Designing a minibinder against MraZ

The target is the division/cell wall cluster transcriptional repressor MraZ from Sphingomonas.

Target sequence: MDEPFFGSAVCDVTGGGHILLPPRFGETIRLRSPDQRLFIGLHEDAQCLVAFDRRYAMQRPVDDEAGGMSDAHRLRRTYGFVESTLVAPDGMIAMPALMRERGHIGHSVLLVATGQRFEIWDLVCVLKRGPSDLITLATHHLMAHIGNEVLHVPALSSVKPRPGARRAAQSGVCLQPVPAMQPRHDPIGRGAAGN

Starting binder: MSRAEEVDELFKEFLRNGNSEEAFIKLFRRLIGEYIDDEEELREIIETLEEILENENLTREQKIVIKAIIFILKDEINR

Predicted structure:
């Protein structure tokens, strides 16, 4: 059964260009790719990368012949700028350095399934210059990603396993600390309960 | 008006109607379109947003919007 890729997600990019694929994406690759290999190439038109399995790679030349594709620039883009990576059992992949440069991949990506393959977008680039539907999708996942870190287990928020963990120890959310700011607007007459 | 005051006013204006995703999009496009090319100004914007997080009574959704903007601005600075 050829299970297609479904859904979308925001993922952090860690050292060496690694991302942990969402479980559903990893499952789909395991079902489609006996060799556990993912190919990463350039999208034909958009400013993103595409990821696909060997089956899709093998079908592509047949479809191009039937479609009459003749532009040498487009053919080099489609077949020449492709590298592969192994998918670890936990869904971790390392994006090859050439492809990270071509996709302008920073510290976060948006993954968007398109059925027989999925797209990898640099998150900042999508939010700055992406199509409006992808900007909305990226925003949704970013908000969920950040909201999950606010509620989530201590590992991400640097909260020790104990109540009231909003200490100085920060989260791994990117960042932290806070310096000075404009004077508080907090006048005297506030009778807040905690005040 | 200083950059920090402008950011604070813009943030409060966009959060008034309660749609956090729409507010994020409007704020981010405004901030990036005007300030993205100056790392020092981006750092100042981040500092202002961090002060808002600590000093203002914000709803959970408002905190998420601010944290999301900070997250993306830091990614941009650290490319």
């Amino acid at each position: 059964m050829d299970e297609p890729f479904f859904g979308s997600a925001v993922c952090d990019v860690t050292g060496g260009g690694h991302i942990l694929l969402p479980p559903r994406f990893g499952e789909t690759i395991r079902l489609r790719s006996p060799d556990q290999r993912l190919f990463i190439g350039l999208h034909e038109d958009a400013q993103c990368l595409v990821a696909f399995d060997r089956r899709y790679a093998m079908q592509r030349p047949v479809d191009d012949e039937a479609g009459g594709m003749s532009d040498a620039h487009r053919l080099r883009r489609t077949y020449g700028f492709v590298e592969s990576t192994l998918v670890a059992p936990d869904g971790m992949i390392a994006m090859p350095a050439l492809m990270r440069e071509r996709g302008h991949i920073g510290h976060s990506v948006l993954l968007v399934a398109t059925g027989q393959r999925f797209e990898i977008w640099d998150l900042v680039c999508v939010l700055k210059r992406g199509p409006s539907d992808l900007i909305t999708l990226a925003t949704h996942h970013l908000m969920a990603h950040i909201g999950n870190e606010v509620l989530h287990v201590p590992a991400l928020s640097s909260v020790k396993p104990r109540p009231g963990a909003r200490r100085a120890a920060q989260s791994g959310v990117c960042l932290q600390p806070v310096p000075a700011m404009q004077p508080r607007h907090d006048p005297i007459g506030r009778g807040a309960a905690g005040n | 008006m200083s950059r920090a005051e402008e950011v604070d006013e813009l943030f409060k204006e966009f959060l008034r109607n309660g749609n956090s995703e729409e507010a994020f999009i409007k704020l981010f496009r405004r901030l990036i379109g005007e300030y993205i090319d100056d790392e020092e100004e981006l750092r100042e914007i981040i500092e202002t947003l961090e002060e808002i997080l600590e000093n203002e009574n914000l709803t959970r959704e408002q905190k998420i919007v601010i944290k999301a903007i900070i997250f993306i601005l830091k990614d941009e600075i650290n490319r």

All structures and binding effects here are model predictions, and experiments could show something different.

Step 1. What happens when the starting binder, our baseline, takes the mutations F28M, R29N and I52T?

Result: Predicted binding is reduced. F28, on binder helix 2, rests against target L127 and K128, whereas methionine finds no lasting contact and the binder shifts. R29 and I52 only graze the target, so the missing ring is the likeliest cause.

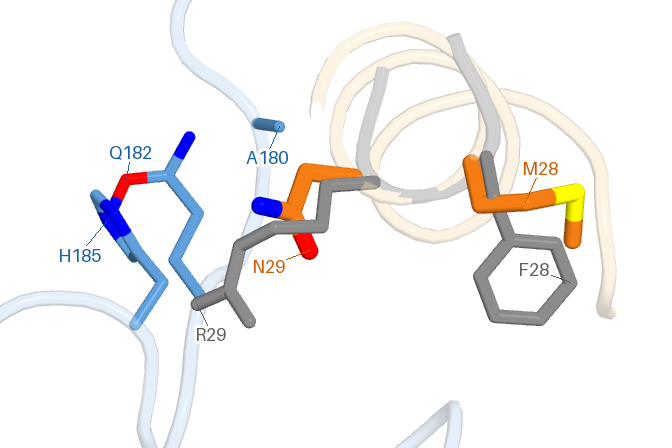
R29N and F28M near target A180, Q182 and H185, with old side chains gray, new ones orange and target residues blue. Dashes in these pictures mark polar contacts in a single prediction; only those that persist from model to model count as bonds in the text.

Step 2. How does the binder respond to E5D, E54M and R79K?

Result: It is predicted to bind much more weakly. Its terminal R79 forms a salt bridge with target D122 and a hydrogen bond to the backbone of target H104. Lysine, lacking arginine's branched tip, keeps only the bridge. Binder D75 also loses its bond to the backbone of target H107.

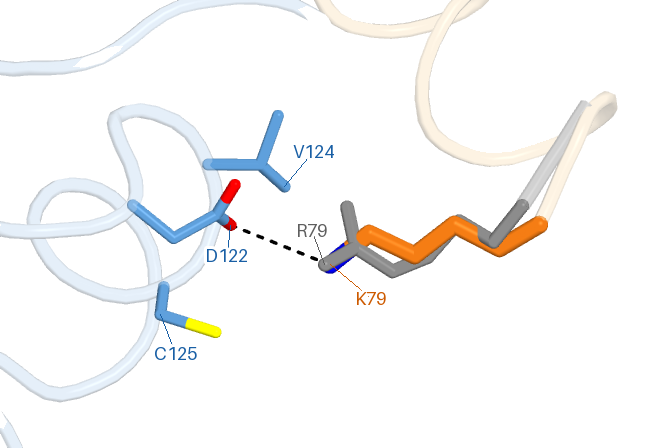
R79K beside target D122, V124 and C125.

Step 3. What do R29Q, F71W and R79I do?

Result: They are expected to hurt badly. Q29 gains a hydrogen bond to the backbone of target L127, and W71, on helix 4, adds target L123 to the phenylalanine's contacts. Isoleucine, however, replaces neither polar link of R79, which may outweigh those gains.

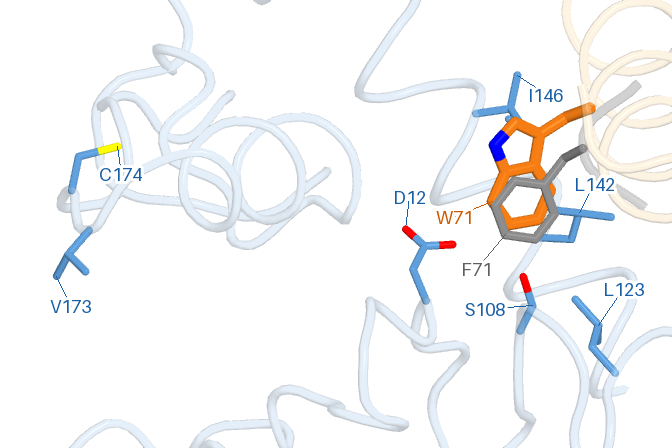
F71W among target D12, S108, L123, L142 and I146.

Step 4. What about E21S, E50F and E51V?

Result: Predicted binding is sharply reduced. E21, on helix 2, lies against target T139 and H140 and hydrogen-bonds to the histidine. The shorter serine only brushes T139. The binder adopts a different pose, with F50 against target L156, perhaps because an anchor is gone.

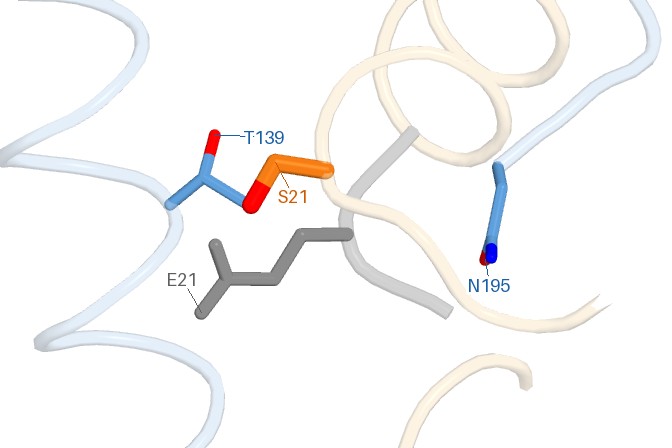
E21S near target T139 and N195.

Step 5. How do F24N, A68N and D75L fare?

Result: They are predicted to impair binding severely, and no reliable pose emerges. In the baseline, F24 nestles among target L127, T139, L142 and M143, and A68 meets L142. Asparagines probably suit this greasy patch poorly, while leucine cannot supply the hydrogen bond from binder D75 to target H107.

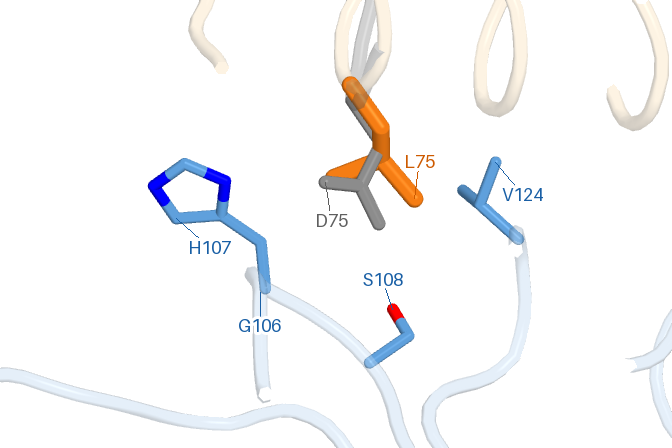
D75L beside target G106, H107, S108 and V124.

Step 6. What follows from A4R, N55Q and R79Y?

Result: The binder is predicted to bind more weakly. Positions 4 and 55 have little or no contact either way. The uncharged Y79 engages neither H104 nor D122 on the target, again suggesting that arginine matters here.

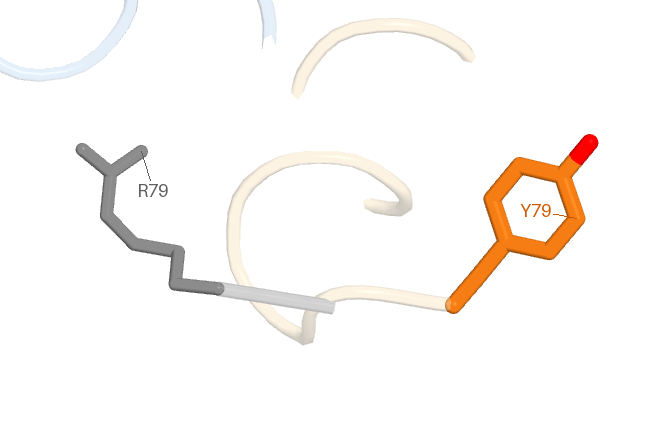
R79Y, with no target residue close enough to draw.

Step 7. What is the effect of F28N, E51S and N55H?

Result: Predicted binding is reduced. N28 hydrogen-bonds to the backbone of target L127 but gives up the ring's packing on L127 and K128, and binder I25 slips off target I135. With the other mutations making no steady contact, one polar bond seems a poor trade for the ring.

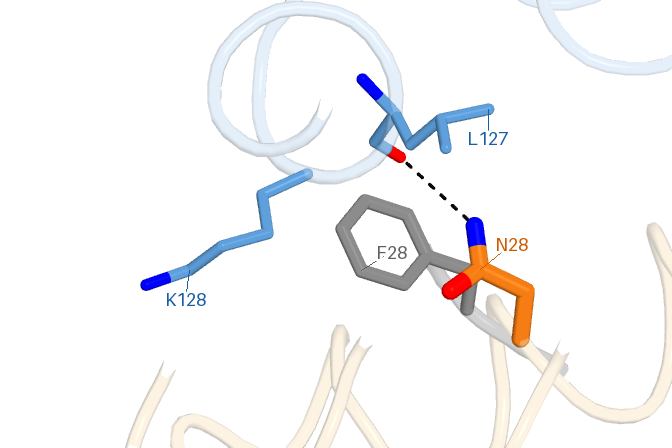
F28N beside target L127 and K128.

Step 8. How does the binder handle E56S, I64W and A68Y?

Result: These are expected to hurt greatly, leaving no dependable pose. On helix 4, the baseline's I64 fits against target M143, I146 and G147, and A68 against L142. Two large rings may crowd this close approach between helices.

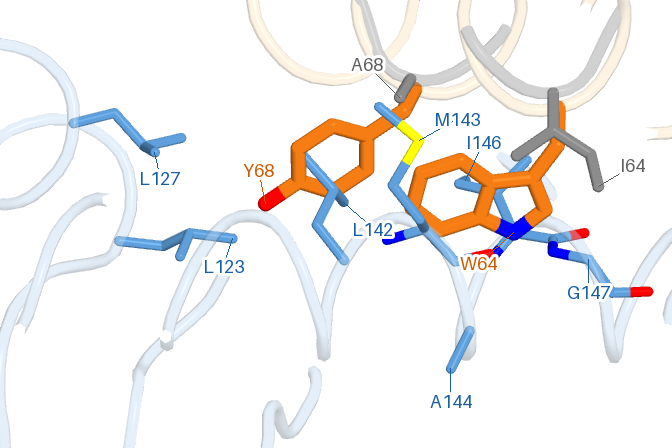
I64W and A68Y facing target L142, M143, I146 and G147.

Step 9. What comes of A4H, D75I and E76F?

Result: Predicted binding is greatly reduced, and the model cannot place the binder with confidence. The baseline's D75 bonds to the backbone of target H107, and its E76 pairs with target K128. Hydrophobic replacements can make neither link, a plausible reason for the drop.

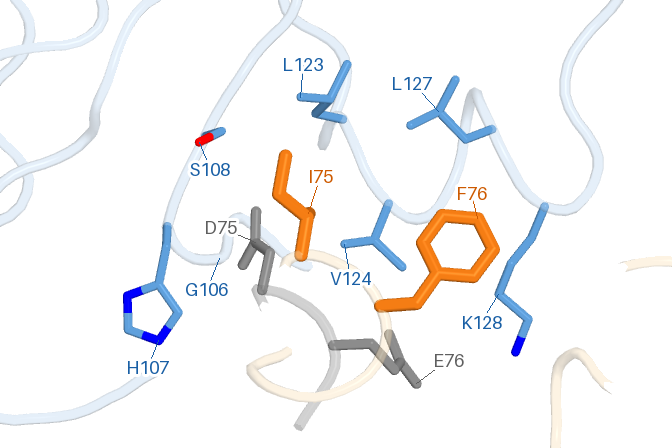
D75I and E76F near target H107, S108, V124 and K128.

Step 10. What happens with D8S, I25Q and A68S?

Result: Predicted binding is improved, and this becomes the baseline. Q25 keeps the isoleucine's packing on target I135 and T139, while its amide adds a hydrogen bond to T139. S68 still fits against target L142, and position 8 stays out of contact. Binder V65 leaves target M143. The new bond is an appealing explanation, though the mutations are not tested separately.

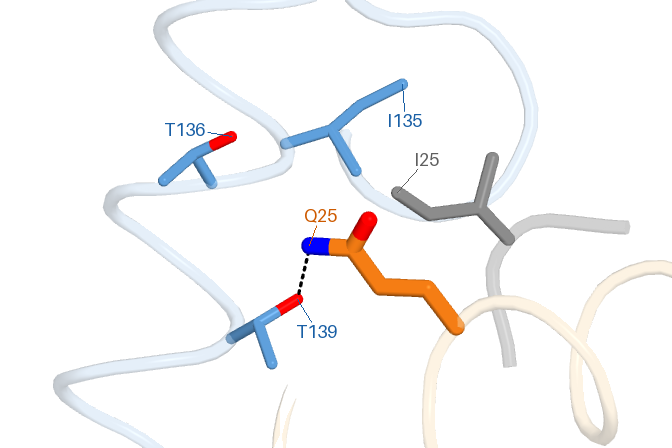
I25Q beside target I135, T136 and T139.

Step 11. How do E54S, R60G and S68M affect this baseline?

Result: The variant is predicted to bind far more weakly. M68 reaches target M143 and I146 as well as L142, but binder E21 loses target H140 and binder F24 loses L142. The longer side chain may wedge the helices apart. Glycine also removes R60's contact with target L151 and could loosen helix 4.

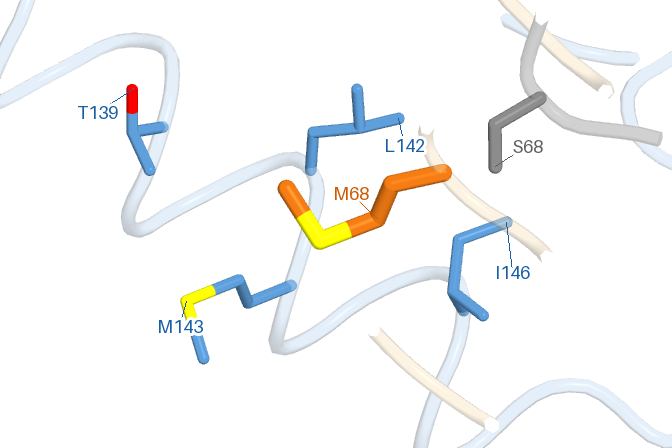
S68M among target T139, L142, M143 and I146.

Step 12. What about F24T, S68W and F71M?

Result: They are predicted to impair binding heavily, with no trustworthy pose. Threonine is probably too small to fill F24's place, and tryptophan too large for position 68. M71 replaces a ring lying on target S108, L142 and I146, but its own effect cannot be separated.

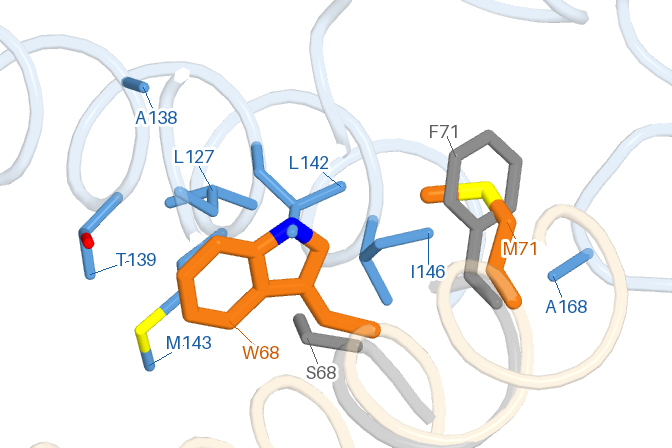
S68W and F71M near target L127, L142, M143 and I146.

Step 13. What do F24Y, F28Y and E54K bring?

Result: Predicted binding is strongly reduced, and the pose becomes uncertain. Both phenylalanines lean on target L127 in the baseline, while E54 has no steady partner. Tyrosine adds just a hydroxyl, but burying one without a hydrogen bond can be costly, which may apply here.

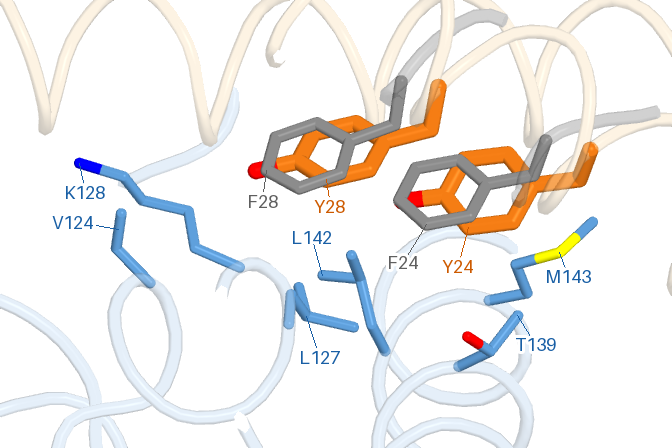
F24Y and F28Y facing target L127, K128, T139, L142 and M143.

Step 14. How does the binder take E21Q, I72Q and D75E?

Result: The set is expected to hurt a great deal, and no convincing pose is found. Q72 puts an amide where isoleucine meets the target's hydrophobic L123, V124, L127 and L142. The subtler mutations could also disturb the hydrogen bonds to target H140 and H107.

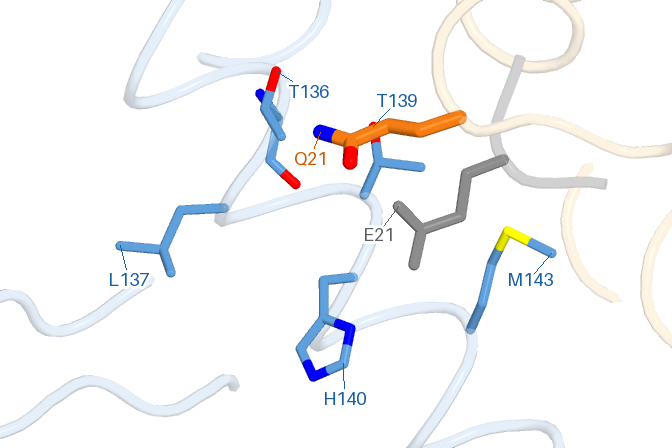
E21Q near target T136, T139, H140 and M143.

Step 15. What is the effect of N57D, F71K and I72V?

Result: The binder is predicted to bind more tightly, and all three mutations join the baseline. K71 still lies along target L142, and its charged tip gains a salt bridge with target D12 and a hydrogen bond to target S108. Binder D75 switches its hydrogen bond from H107 to S108. V72 retains only target L127, and loop residue 57 stays out of contact. The lysine's polar links are the most plausible source of the gain.

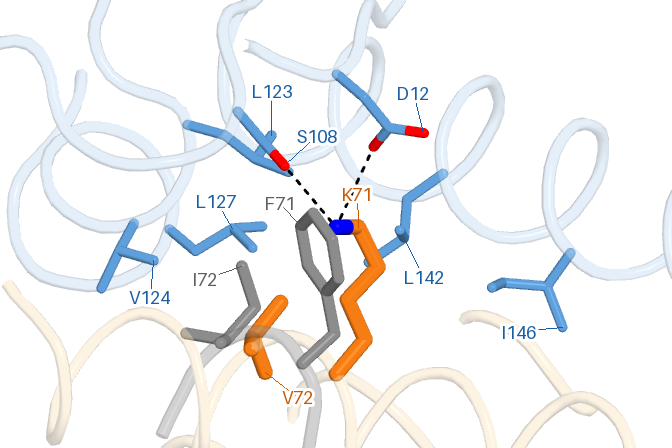
F71K and I72V among target D12, S108, L127 and L142.

Step 16. What follows from I32N, L42I and E61D?

Result: Predicted binding is markedly reduced. N32 sits against target K128, which isoleucine only skims, and the other positions have no steady target contact. The contacts do not explain this large drop.

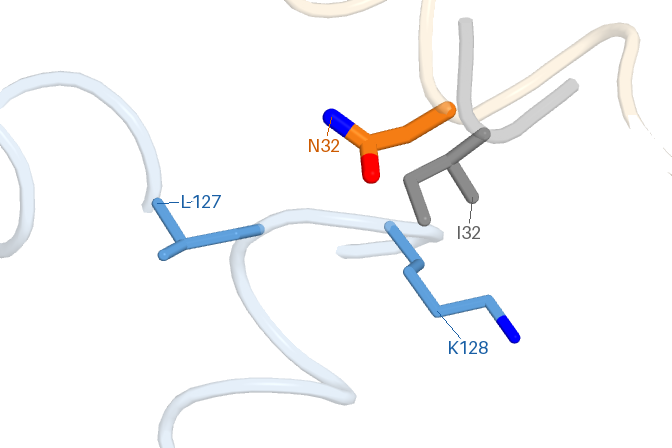
I32N beside target L127 and K128.

Step 17. How do I45V, E61D and K63I fare?

Result: Predicted binding is essentially unchanged, so the baseline stays. I63 brushes target V150 while binder K67 loses it, and positions 45 and 61 remain out of contact. E61D is tolerated here, hinting that the previous drop comes from I32N or L42I.

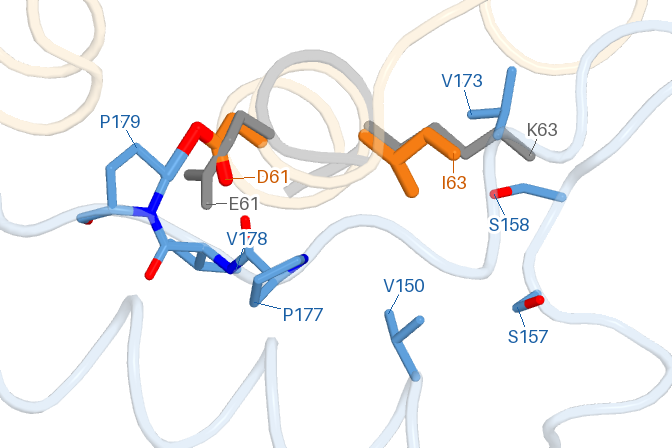
K63I and E61D near target V150, S157 and P177.

Step 18. What happens with Q25E, I64F and E76A?

Result: They are predicted to impair binding substantially, and the binder sits in a different pose. E25 trades target I135 and T139 for M143, and F64 leaves the isoleucine's site for target H145. A76 bonds to target K128 through its backbone but cannot form the salt bridge. Any of these losses could contribute.

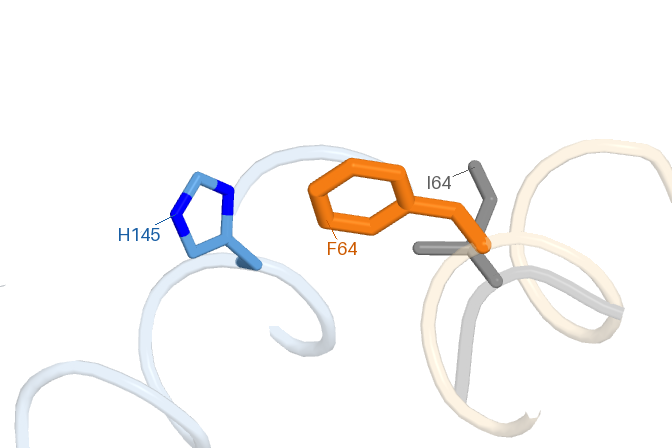
I64F beside target H145.

The best design is the baseline from step 15, carrying D8S, I25Q, N57D, A68S, F71K and I72V. It has a confidently modelled interface and is predicted to bind more tightly than the starting binder.

Final binder: MSRAEEVSELFKEFLRNGNSEEAFQKLFRRLIGEYIDDEEELREIIETLEEILENEDLTREQKIVIKSIIKVLKDEINR

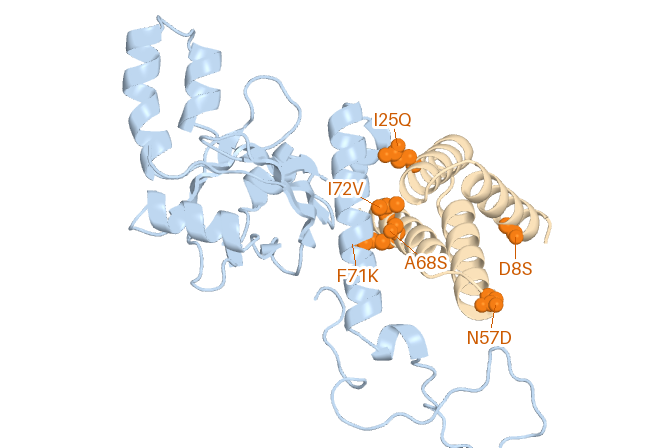
The final complex, with the target pale blue, the binder pale orange and side chains that differ from the start as orange spheres.

What does this target want? With the caveat that every mutation comes in a group, the predictions favor a hydrophobic center on binder helices 2 and 4. That means phenylalanines at 24 and 28 against target L127 and its neighbors, isoleucine at 64 against target M143 and I146, and valine or isoleucine at 72. Position 68, facing target L142, does best when as small as alanine or serine.

Around that center, they favor well-matched polar side chains: binder E21 for target H140, Q25 for T139, K71 for D12 and S108, D75 for H107 and S108, E76 for K128, and R79 for D122 and H104. They argue against bulk at 64 or 68, hydroxyls on the two phenylalanines, amides at 24, 28 or 72, and hydrophobic replacements at 75, 76 or 79.